Target, a bacterial glucose-1-phosphate adenylyltransferase: MHETLTVILAGGMGSRLAPLTQDRAKPAVPFGGKYRIIDFTLSNCLHSGLRRILVLTQYKSHSLQKHLRDGWSIFNPELGEYITAVPPQMRKGETWYEGTADAIYQNLWLLTRSEAKYVVVLSGDHIYRMDYKPMLQQHKKTGADLTIACMKVLVEEASSFGVMDTDESRKIVSFQEKPTEPPTLADDPDKSLASMGIYIFSMDALTKALEDDALNERSSHDFGHDIILALSTVRKCMPISWF

Starting binder, a nanobody (VHH): DVQLVESGGGLVQAGGSLRVSCAASGRTFSIVAMGWFRQAPGKEREFVAAIIWEIGDTYYADSVKGRFTISRDSAKNTVYLQMNSLKPEDTAVYYCAAARFARSSQIGRASSYHYWGQGTQVTVSS

Folding the sequences together gives this model.
């Protein structure tokens, strides 16, 4: 089914993938090659049946492009499957990307050309195992404009995440990026509902939000701070628990 | 639902070597990273080393880089810390930790880890 396009934000620098001292040992890989942290996300995509993947980067990275070509060649172009590294483009004149939302906005023409109904937005520096199919099924069934994978975290740890509140119908009614005073769950005052940075959008909702954000001179063009917050006030946004 | 058991601690002379182990049991299929922290008396727990399970990437605190090596045995669900050129300041209780979700930029933070072992004492005498 070609209704879904996946966008992986790999905009972190190589140095952001080595926060202390890093010694990259040869990993065990599904397809017999070496790979990077992004391979966790790519493996989740493969196992979830997501076969159209754009990897957006903030900088040109020849080693990443080579890794994707050499290590992930299993995709069948005759079925419209692909994985493509997309370097920055200067669609707003001569400036580089201004934030994570701007990275997707500058490539919006690729999204609309795909004719996908749904856009899965993932991060390339998160390390976890997940099947995205149940999340996509909930997004379709609920008719949501945005579905956010979430987990419960201790309130004292919640300031490093996007944190959300829901109403009685489980609709997201507020979202705060990295709040200093995180809201807590009504039934568990020690916990907050944290975003994992895993999103499914309806294409029309994402496109409109990005276009509006691009015209907003006061926006930092951050996906969590600006896009997700804006959508949570005017659109149907639903959580799905990751356990 | 995940239990971590450390072993291999003990007394060793300065300049010597020691290997500690941590075996994971229970719902281990969800573990994506394992690491070592240590706590000396009167000090805060500090990061030592971590390994990303499936890909083998390793991370080290500056104080142990070049002397300590973290490794894993996937068949045994066990992580090892080989400690060479030991110094008296390496004396501490060494704790094993495991994570189900991590951001690579925060792998050295204790709050990234969801499961902890009981600790094993390493004492380095002069």
């Amino acid at each position: 089914m070609h209704e879904t396009l996946t966008v992986i934000l790999a905009g972190g620098m190589g140095s952001r993938l080595a926060p202390l001292t890093q010694d990259r040992a040869k990993p065990a890989v599904p397809f017999g090659g070496k790979y990077r942290i992004i391979d966790f996300t790519l493996s989740n995509c493969l196992h979830s049946g997501l076969r159209r993947i754009l990897v957006l980067t903030q900088y040109k990275s020849h080693s990443l492009q080579k890794h994707l070509r050499d290590g992930w060649s299993i995709f069948n172009p005759e079925l419209g499957e692909y994985i493509t590294a997309v370097p920055p483009q200067m669609r707003k004149g001569e400036t580089w990307y201004e934030g994570t939302a701007d990275a997707i906005y500058q490539n919006l023409w690729l999204l609309t050309r795909s004719e996908a109904k749904y856009v899965v937005v993932l991060s390339g520096d998160h390390i976890y195992r997940m099947d995205y199919k149940p999340m996509l099924q909930q997004h379709k069934k609920t008719g949501a404009d945005l579905t956010i994978a979430c987990m419960k975290v201790l309130v004292e740890e919640a300031s490093s995440f996007g944190v959300m509140d829901t109403d009685e119908s489980r609709k997201i009614v507020s979202f705060q990026e990295k709040p200093t005073e995180p809201p807590t769950l009504a039934d568990d005052p020690d916990k907050s509902l944290a975003s994992m940075g895993i999103y499914i959008f309806s294409m029309d909702a994402l496109t409109k939000a990005l276009e509006d954000d691009a015209l907003n001179e006061r926006s930092s063009h951050d996906f969590g701070h600006d896009i997700i917050l804006a959508l949570s006030t005017v659109r149907k946004c639903m959580p799905i628990s990751w356990f | 639902d995940v239990q971590l058991v450390e072993s291999g601690g003990g007394l060793v002379q300065a300049g010597g070597s020691l290997r500690v182990s941590c075996a994971a049991s229970g719902r281990t299929f969800s573990i994506v990273a394992m690491g070592w922290f240590r706590q000396a008396p009167g000090k805060e727990r500090e990061f030592v080393a971590a390994i990303i399970w499936e890909i083998g990437d390793t991370y080290y605190a500056d104080s142990v880089k070049g002397r300590f090596t973290i490794s894993r045995d996937s068949a045994k669900n066990t992580v090892y810390l080989q400690m060479n050129s030991l110094k008296p300041e390496d004396t501490a209780v060494y704790y094993c930790a495991a994570a189900r979700f991590a951001r690579s930029s925060q792998i050295g933070r204790a709050s990234s880890y969801h499961y902890w072992g009981q600790g094993t004492q390493v004492t380095v005498s002069s």

The site centres on the target loop from Asp125 to Arg129, flanked by Phe40 on one side and by Met151, Phe161 and Met196 on the other. The binder's CDR3 runs along this loop, while CDR1 and CDR2 approach the Phe40 side. Numbering is sequential along each chain rather than by an antibody scheme. All structures and binding outcomes here are computed, and none has been measured. Each mutant is built on the baseline, the best design up to that point, and compared with it.

S111A makes no appreciable difference to predicted binding. Binder Ser111, in CDR3, rests against target Glu157, and alanine keeps that contact as the binder settles a little differently. The serine hydroxyl seems to add little here. The starting design remains the baseline.

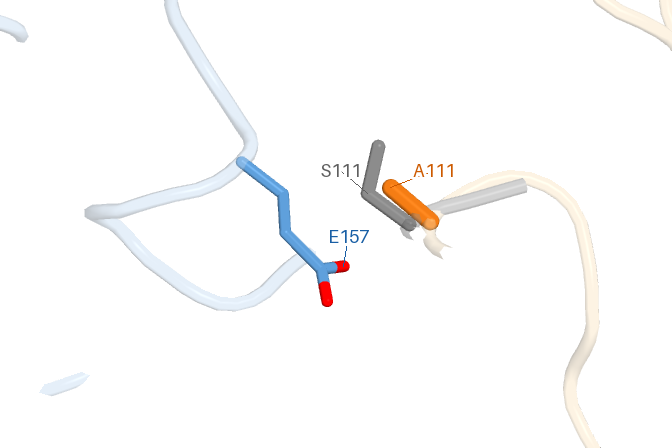
S111A beside target Glu157, with the old side chain in gray, the new one in orange and target residues in blue. In every panel, a dashed line is a polar contact in that particular model; the text follows the consensus of the predictions, so the two can differ.

Y59H comes out as a neutral change in the prediction. In CDR2, Tyr59 lies against target Pro19, whereas the smaller histidine finds no stable partner in the altered pose. Aromatic rings often sit well on proline, but this pairing appears dispensable. The baseline is unchanged.

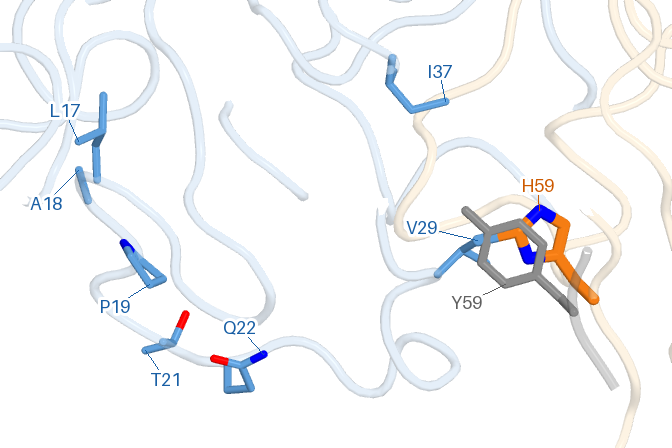
Y59H near target Ala18, Pro19 and Gln22.

With I55F+Y59R+F101M, modelled engagement of the target wanes. In CDR2, Phe55 keeps target Phe40 but trades Tyr35 and Ile37 for Arg36, and Arg59 meets Phe31 instead of Pro19. In CDR3, Met101 retains target His126, Tyr128 and Met196 but loses the Met151 and Trp242 contacts of the phenylalanine. The binder moves, and its Arg103 leaves the backbone of target Ser160 to bond with Asp125 and His126. A flexible chain may fill the space at 101 less well than a ring, though the three mutations cannot be separated here. None is kept.

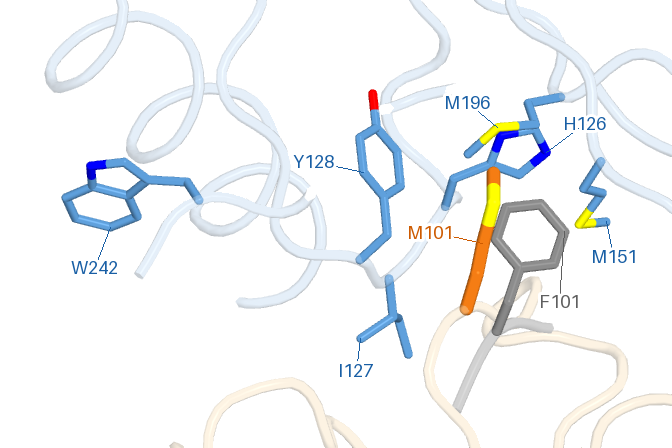
F101M among target His126, Tyr128, Met151, Met196 and Trp242.

Variant R100Y behaves as an improved binder in the calculation. Arg100, in CDR3, lies against target Trp242 and Phe243 and hydrogen-bonds to the Phe243 backbone. Tyrosine gives these up and only grazes Ile127, Tyr128 and Arg129, while binder Phe29 gains a contact with target Arg129. The contacts do not readily explain the gain, although removing a positive charge near Arg129 might help. R100Y joins the baseline.

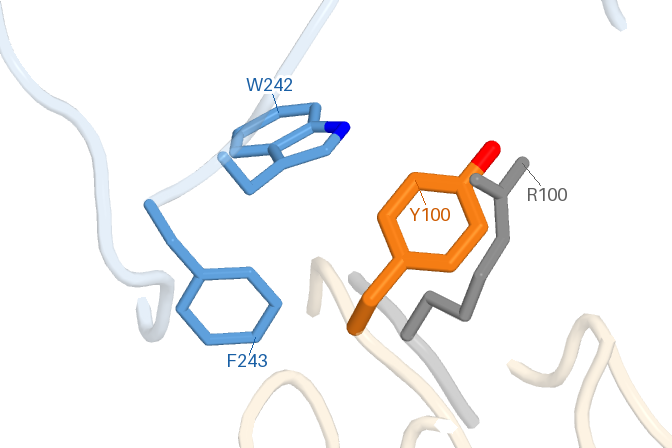
R100Y with target Trp242 and Phe243.

Predicted affinity after I55V stands level with that of the baseline. Binder Ile55 now touches target Tyr35 and Ile37, and valine instead touches Arg36, Ile37 and Phe40. Both side chains are branched and nonpolar, and this edge of the site seems to accommodate either. Ile55 stays.

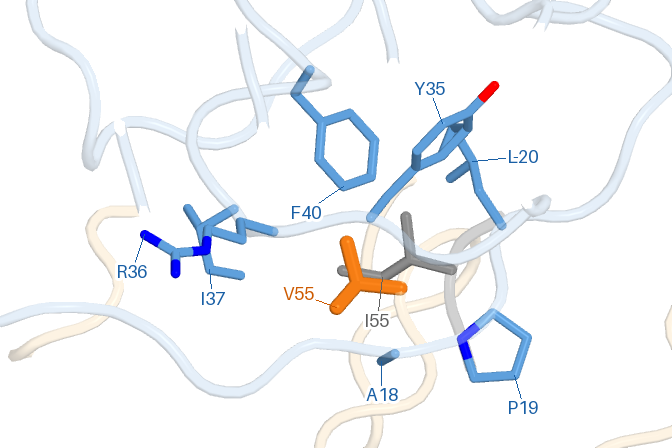
I55V near target Tyr35, Arg36, Ile37 and Phe40.

Computed binding by the A102V variant surpasses that of the baseline. Both alanine and valine at this CDR3 position form a main-chain hydrogen bond with target Ile127 and lie against that residue. Valine plausibly covers more of the isoleucine, and its branched side chain suits an extended backbone. The gain comes even though binder Ile55 loses target Ile37 and binder Arg103 loses Phe161. A102V is carried forward.

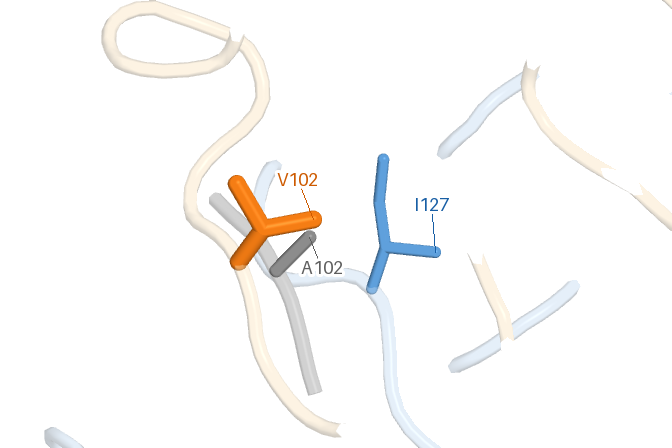
A102V against target Ile127.

F29H+A33I+S111V makes predicted binding stronger. In CDR1, Phe29 touches target Arg129 and hydrogen-bonds to it through the backbone, whereas histidine only brushes it. Position 33 has no persistent target contact as either alanine or isoleucine. Val111 stays against target Glu157, as serine does. The binder repositions, so that its Arg103 regains target Phe161 and its Ser104 leaves Ile37. Better seating of CDR3 is a possible explanation, but no single mutation can be credited. All three enter the baseline.

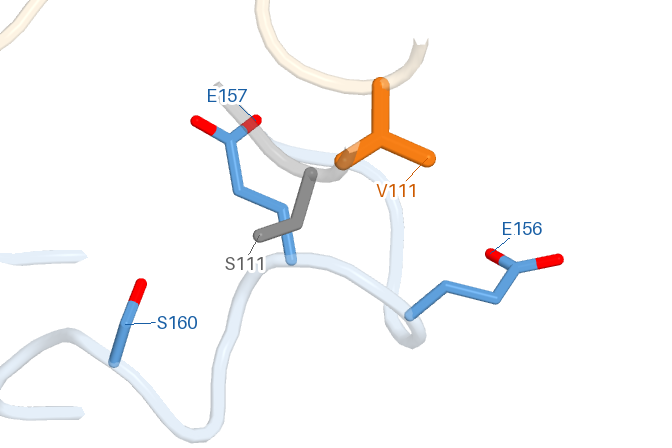
S111V beside target Glu156, Glu157 and Ser160.

Y59R amounts to a neutral change in the model. Binder Tyr59 now rests on target Pro27, and arginine loses that contact without finding a lasting replacement as the pose adjusts. As with the earlier histidine, losing the proline contact seems to cost little. Tyr59 is retained.

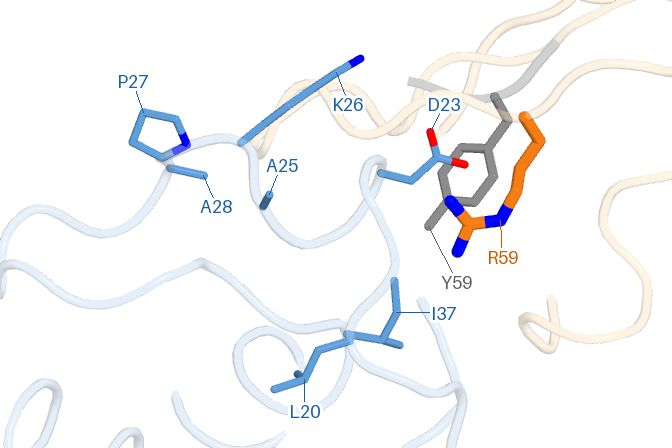
Y59R near target Lys26, Pro27 and Ala28.

Predicted engagement by the Y100W+R103S+S112D variant weakens. Binder Tyr100, which by now lies against target Phe243, becomes a tryptophan that reaches Met151, Met196 and Pro239. Arg103 spans target His126, Ser160 and Phe161 and hydrogen-bonds to both the side chain and backbone of Ser160, but serine only skims Asp125 and His126. The faint contact at 112 moves from target Glu157 to Phe161. In the new pose, binder Arg109 bonds to Ser160 and Ser104 returns to Ile37. Losing the reach of Arg103 is a likely cost, though the bulkier ring or the added acid could also contribute. The baseline stands.

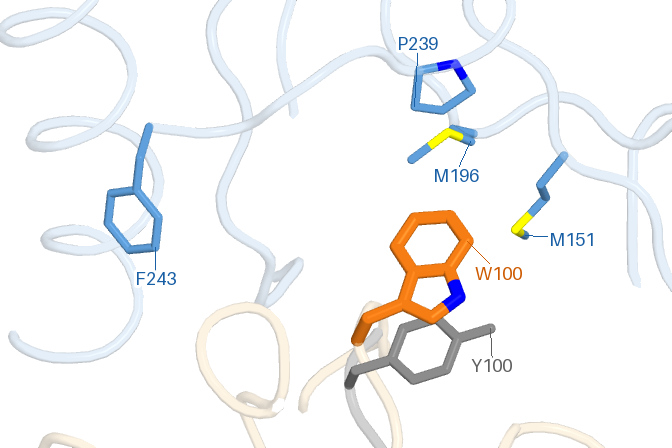
Y100W with target Met151, Met196, Pro239 and Phe243.

Variant D57F is modelled as equivalent to the baseline. Asp57, in CDR2, forms a salt bridge with target Arg24 in the starting design but by now only grazes Pro30. Phenylalanine reaches target Tyr35 as the binder shifts. The new aromatic contact brings no clear benefit, perhaps because it lies at the rim of the site. Asp57 stays.

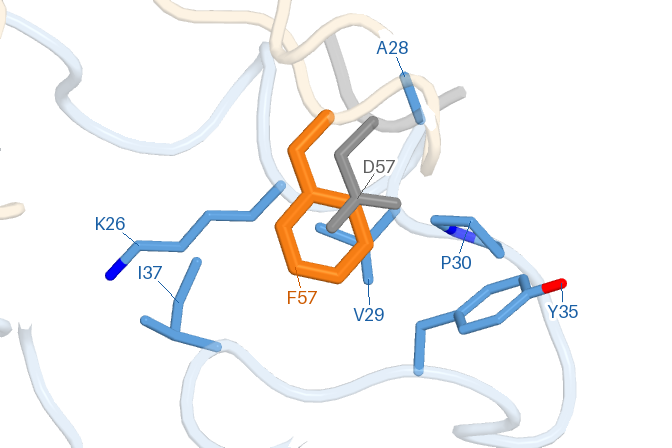
D57F near target Pro30 and Tyr35.

Computed affinity after Y59H, now made on the current baseline, is about level with it. Histidine gives up the tyrosine's contact with target Pro27 and makes no steady one of its own. The binder moves, with its Ser104 gaining target Ile37 and its Arg103 losing Phe161. Position 59 again looks tolerant, and the mutation is not kept.

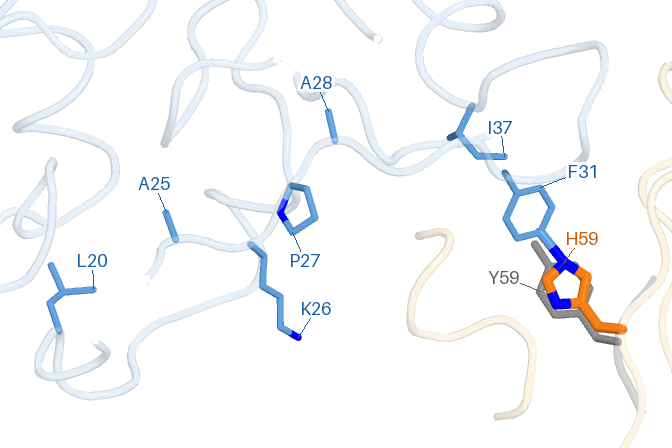
Y59H near target Lys26, Pro27 and Ala28.

Predicted binding by the F101I variant trails that of the baseline. Binder Phe101 sits in a pocket lined by target His126, Tyr128, Met151, Met196 and Phe243, and isoleucine loses His126 and Met151. The neighbours are disturbed as the pose changes. Binder Arg103 abandons Phe161 and the Ser160 backbone for a salt bridge with Asp125, and binder Ser104 loses a hydrogen bond to the Asp125 backbone. Since this is a lone mutation, it suggests that being nonpolar is not enough at 101, and that the flat ring both fills the pocket and positions the loop. Phe101 is retained.

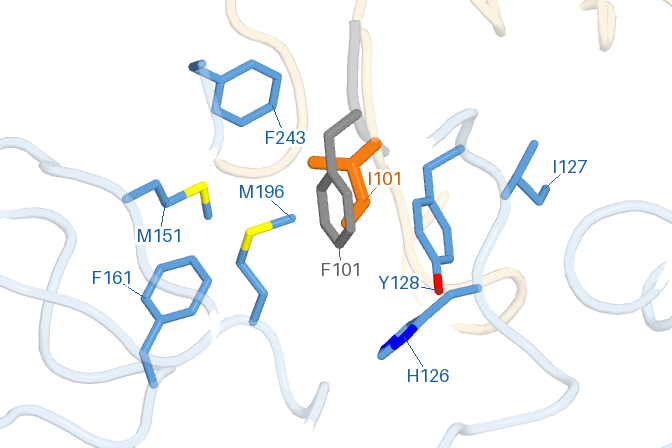
F101I among target His126, Tyr128, Met151, Met196 and Phe243.

F101Y+V102G+R103E makes predicted binding much weaker. Tyr101 keeps most of the pocket, exchanges target Phe243 for Trp242 and hydrogen-bonds to His126. Gly102 preserves the main-chain bond to target Ile127 but has no side chain to lay against it. Glu103 bonds to His126 but loses Ser160 and Phe161. In the rearranged complex, binder Ser104 loses a bond to the Asp125 backbone, while Ile33 reaches target Ile127 and Tyr100 reaches Trp242. Glycine may loosen the loop, and glutamate brings a negative charge near target Asp125. The mutant is set aside.

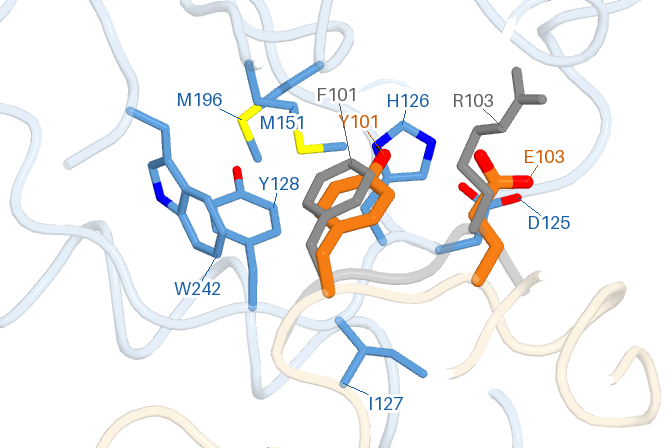
F101Y and R103E with target Asp125, His126, Tyr128 and Met196.

F101Y alone is a neutral change by prediction. The ring still contacts target His126, Tyr128, Met151 and Met196, though it loses Phe243 as the binder adjusts. Tyrosine adds hydrogen bonds to His126 and the Met196 backbone, which may only repay the cost of burying a hydroxyl. The previous mutant's large loss therefore probably comes from V102G, R103E or the mutations in combination. The baseline keeps Phe101.

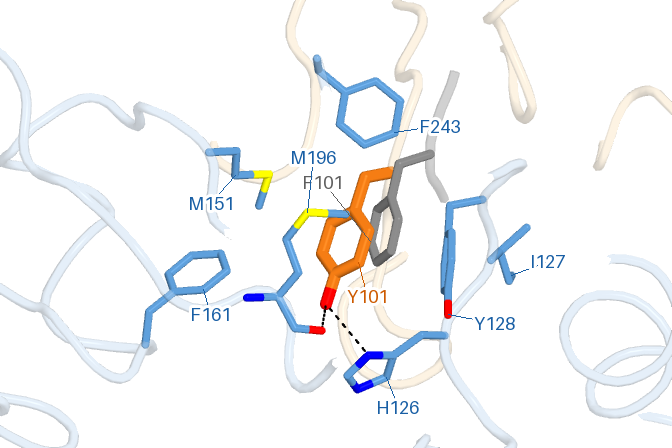
F101Y among target His126, Tyr128, Met151 and Met196.

Modelled engagement by the G108S variant persists essentially unchanged. Neither glycine nor serine at this CDR3 position makes a lasting target contact. The pose moves, but a small side chain seems to be accommodated without benefit or harm. Gly108 stays.

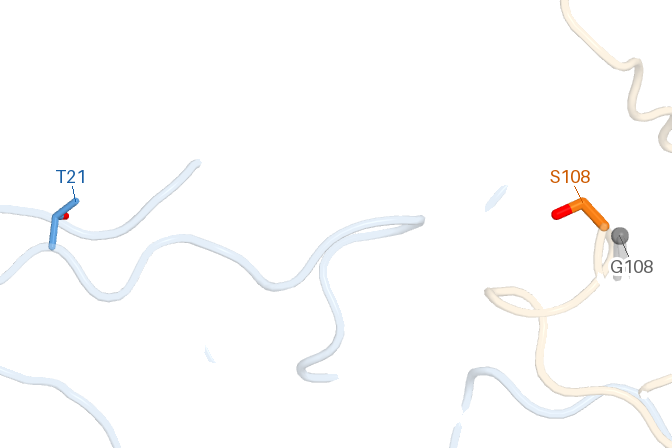
G108S with target Thr21.

Variant F101D+R109G+V111D behaves as a severely compromised binder in the calculation. Asp101 hydrogen-bonds to target His126 and still touches Tyr128, but loses Met151, Met196 and Phe243. Gly109 gives up the arginine's light contact with target Glu156 and Ser160, and Asp111 leaves Glu157 and only brushes Ser160. As the binder moves, its Arg103 exchanges Phe161 and the Ser160 backbone for target Ser123 and Asp125, and its Ser104 loses a bond to the Asp125 backbone. A charge in the largely nonpolar pocket is probably costly, as may be a more negative CDR3 facing Glu156 and Glu157, but their shares are unknown. None of these mutations is kept.

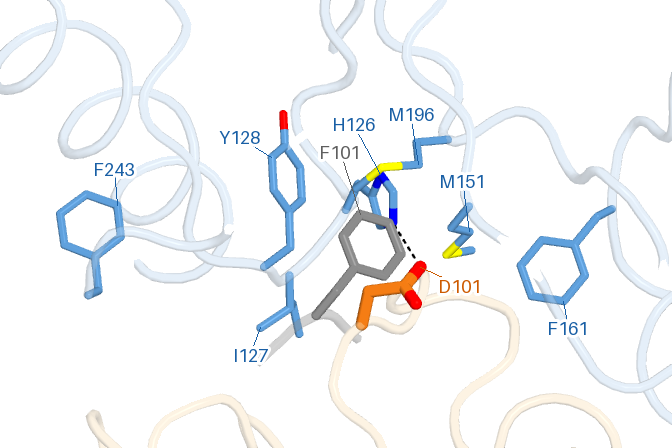
F101D among target His126, Tyr128, Met151, Met196 and Phe243.

The best design overall carries F29H+A33I+R100Y+A102V+S111V. It is predicted to bind far better than the starting nanobody, and its interface is modelled with confidence.

Final sequence: DVQLVESGGGLVQAGGSLRVSCAASGRTHSIVIMGWFRQAPGKEREFVAAIIWEIGDTYYADSVKGRFTISRDSAKNTVYLQMNSLKPEDTAVYYCAAAYFVRSSQIGRAVSYHYWGQGTQVTVSS

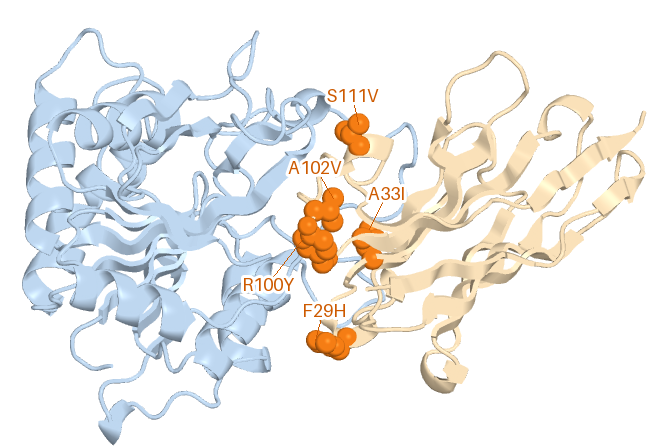
The final complex, with the target in pale blue, the binder in pale orange and the side chains that differ from the start as orange spheres.

The predictions favor a binder whose CDR3 follows the target loop closely, with main-chain hydrogen bonds from binder 102 to Ile127 and from Ser104 to Asp125. Position 101 does best with an aromatic ring, phenylalanine or tyrosine, in the pocket of target His126, Tyr128, Met151 and Met196. Valine is preferred to alanine at 102, against target Ile127, and tyrosine to arginine at 100, beside Phe243. Arginine at 103, reaching target Ser160 and Phe161, seems worth keeping, though it is only ever replaced alongside other mutations.

On the other flank, binder Val32, Ile52 and Ile55 cover target Phe40, and Glu54 pairs with Arg129. Of these, only 55 is varied, and valine serves about as well there. His29, Ile33 and Val111 are favored only as a group, while positions 57, 59 and 108 tolerate the single changes tried.

The predictions argue against a nonaromatic residue at 101 and, less directly, against stripping the side chain from 102, shortening or reversing the charge of Arg103, or adding acids to CDR3. An extra polar bond is not in itself a gain, since the salt bridge from binder Arg103 to target Asp125 appears only in mutants predicted to bind more weakly.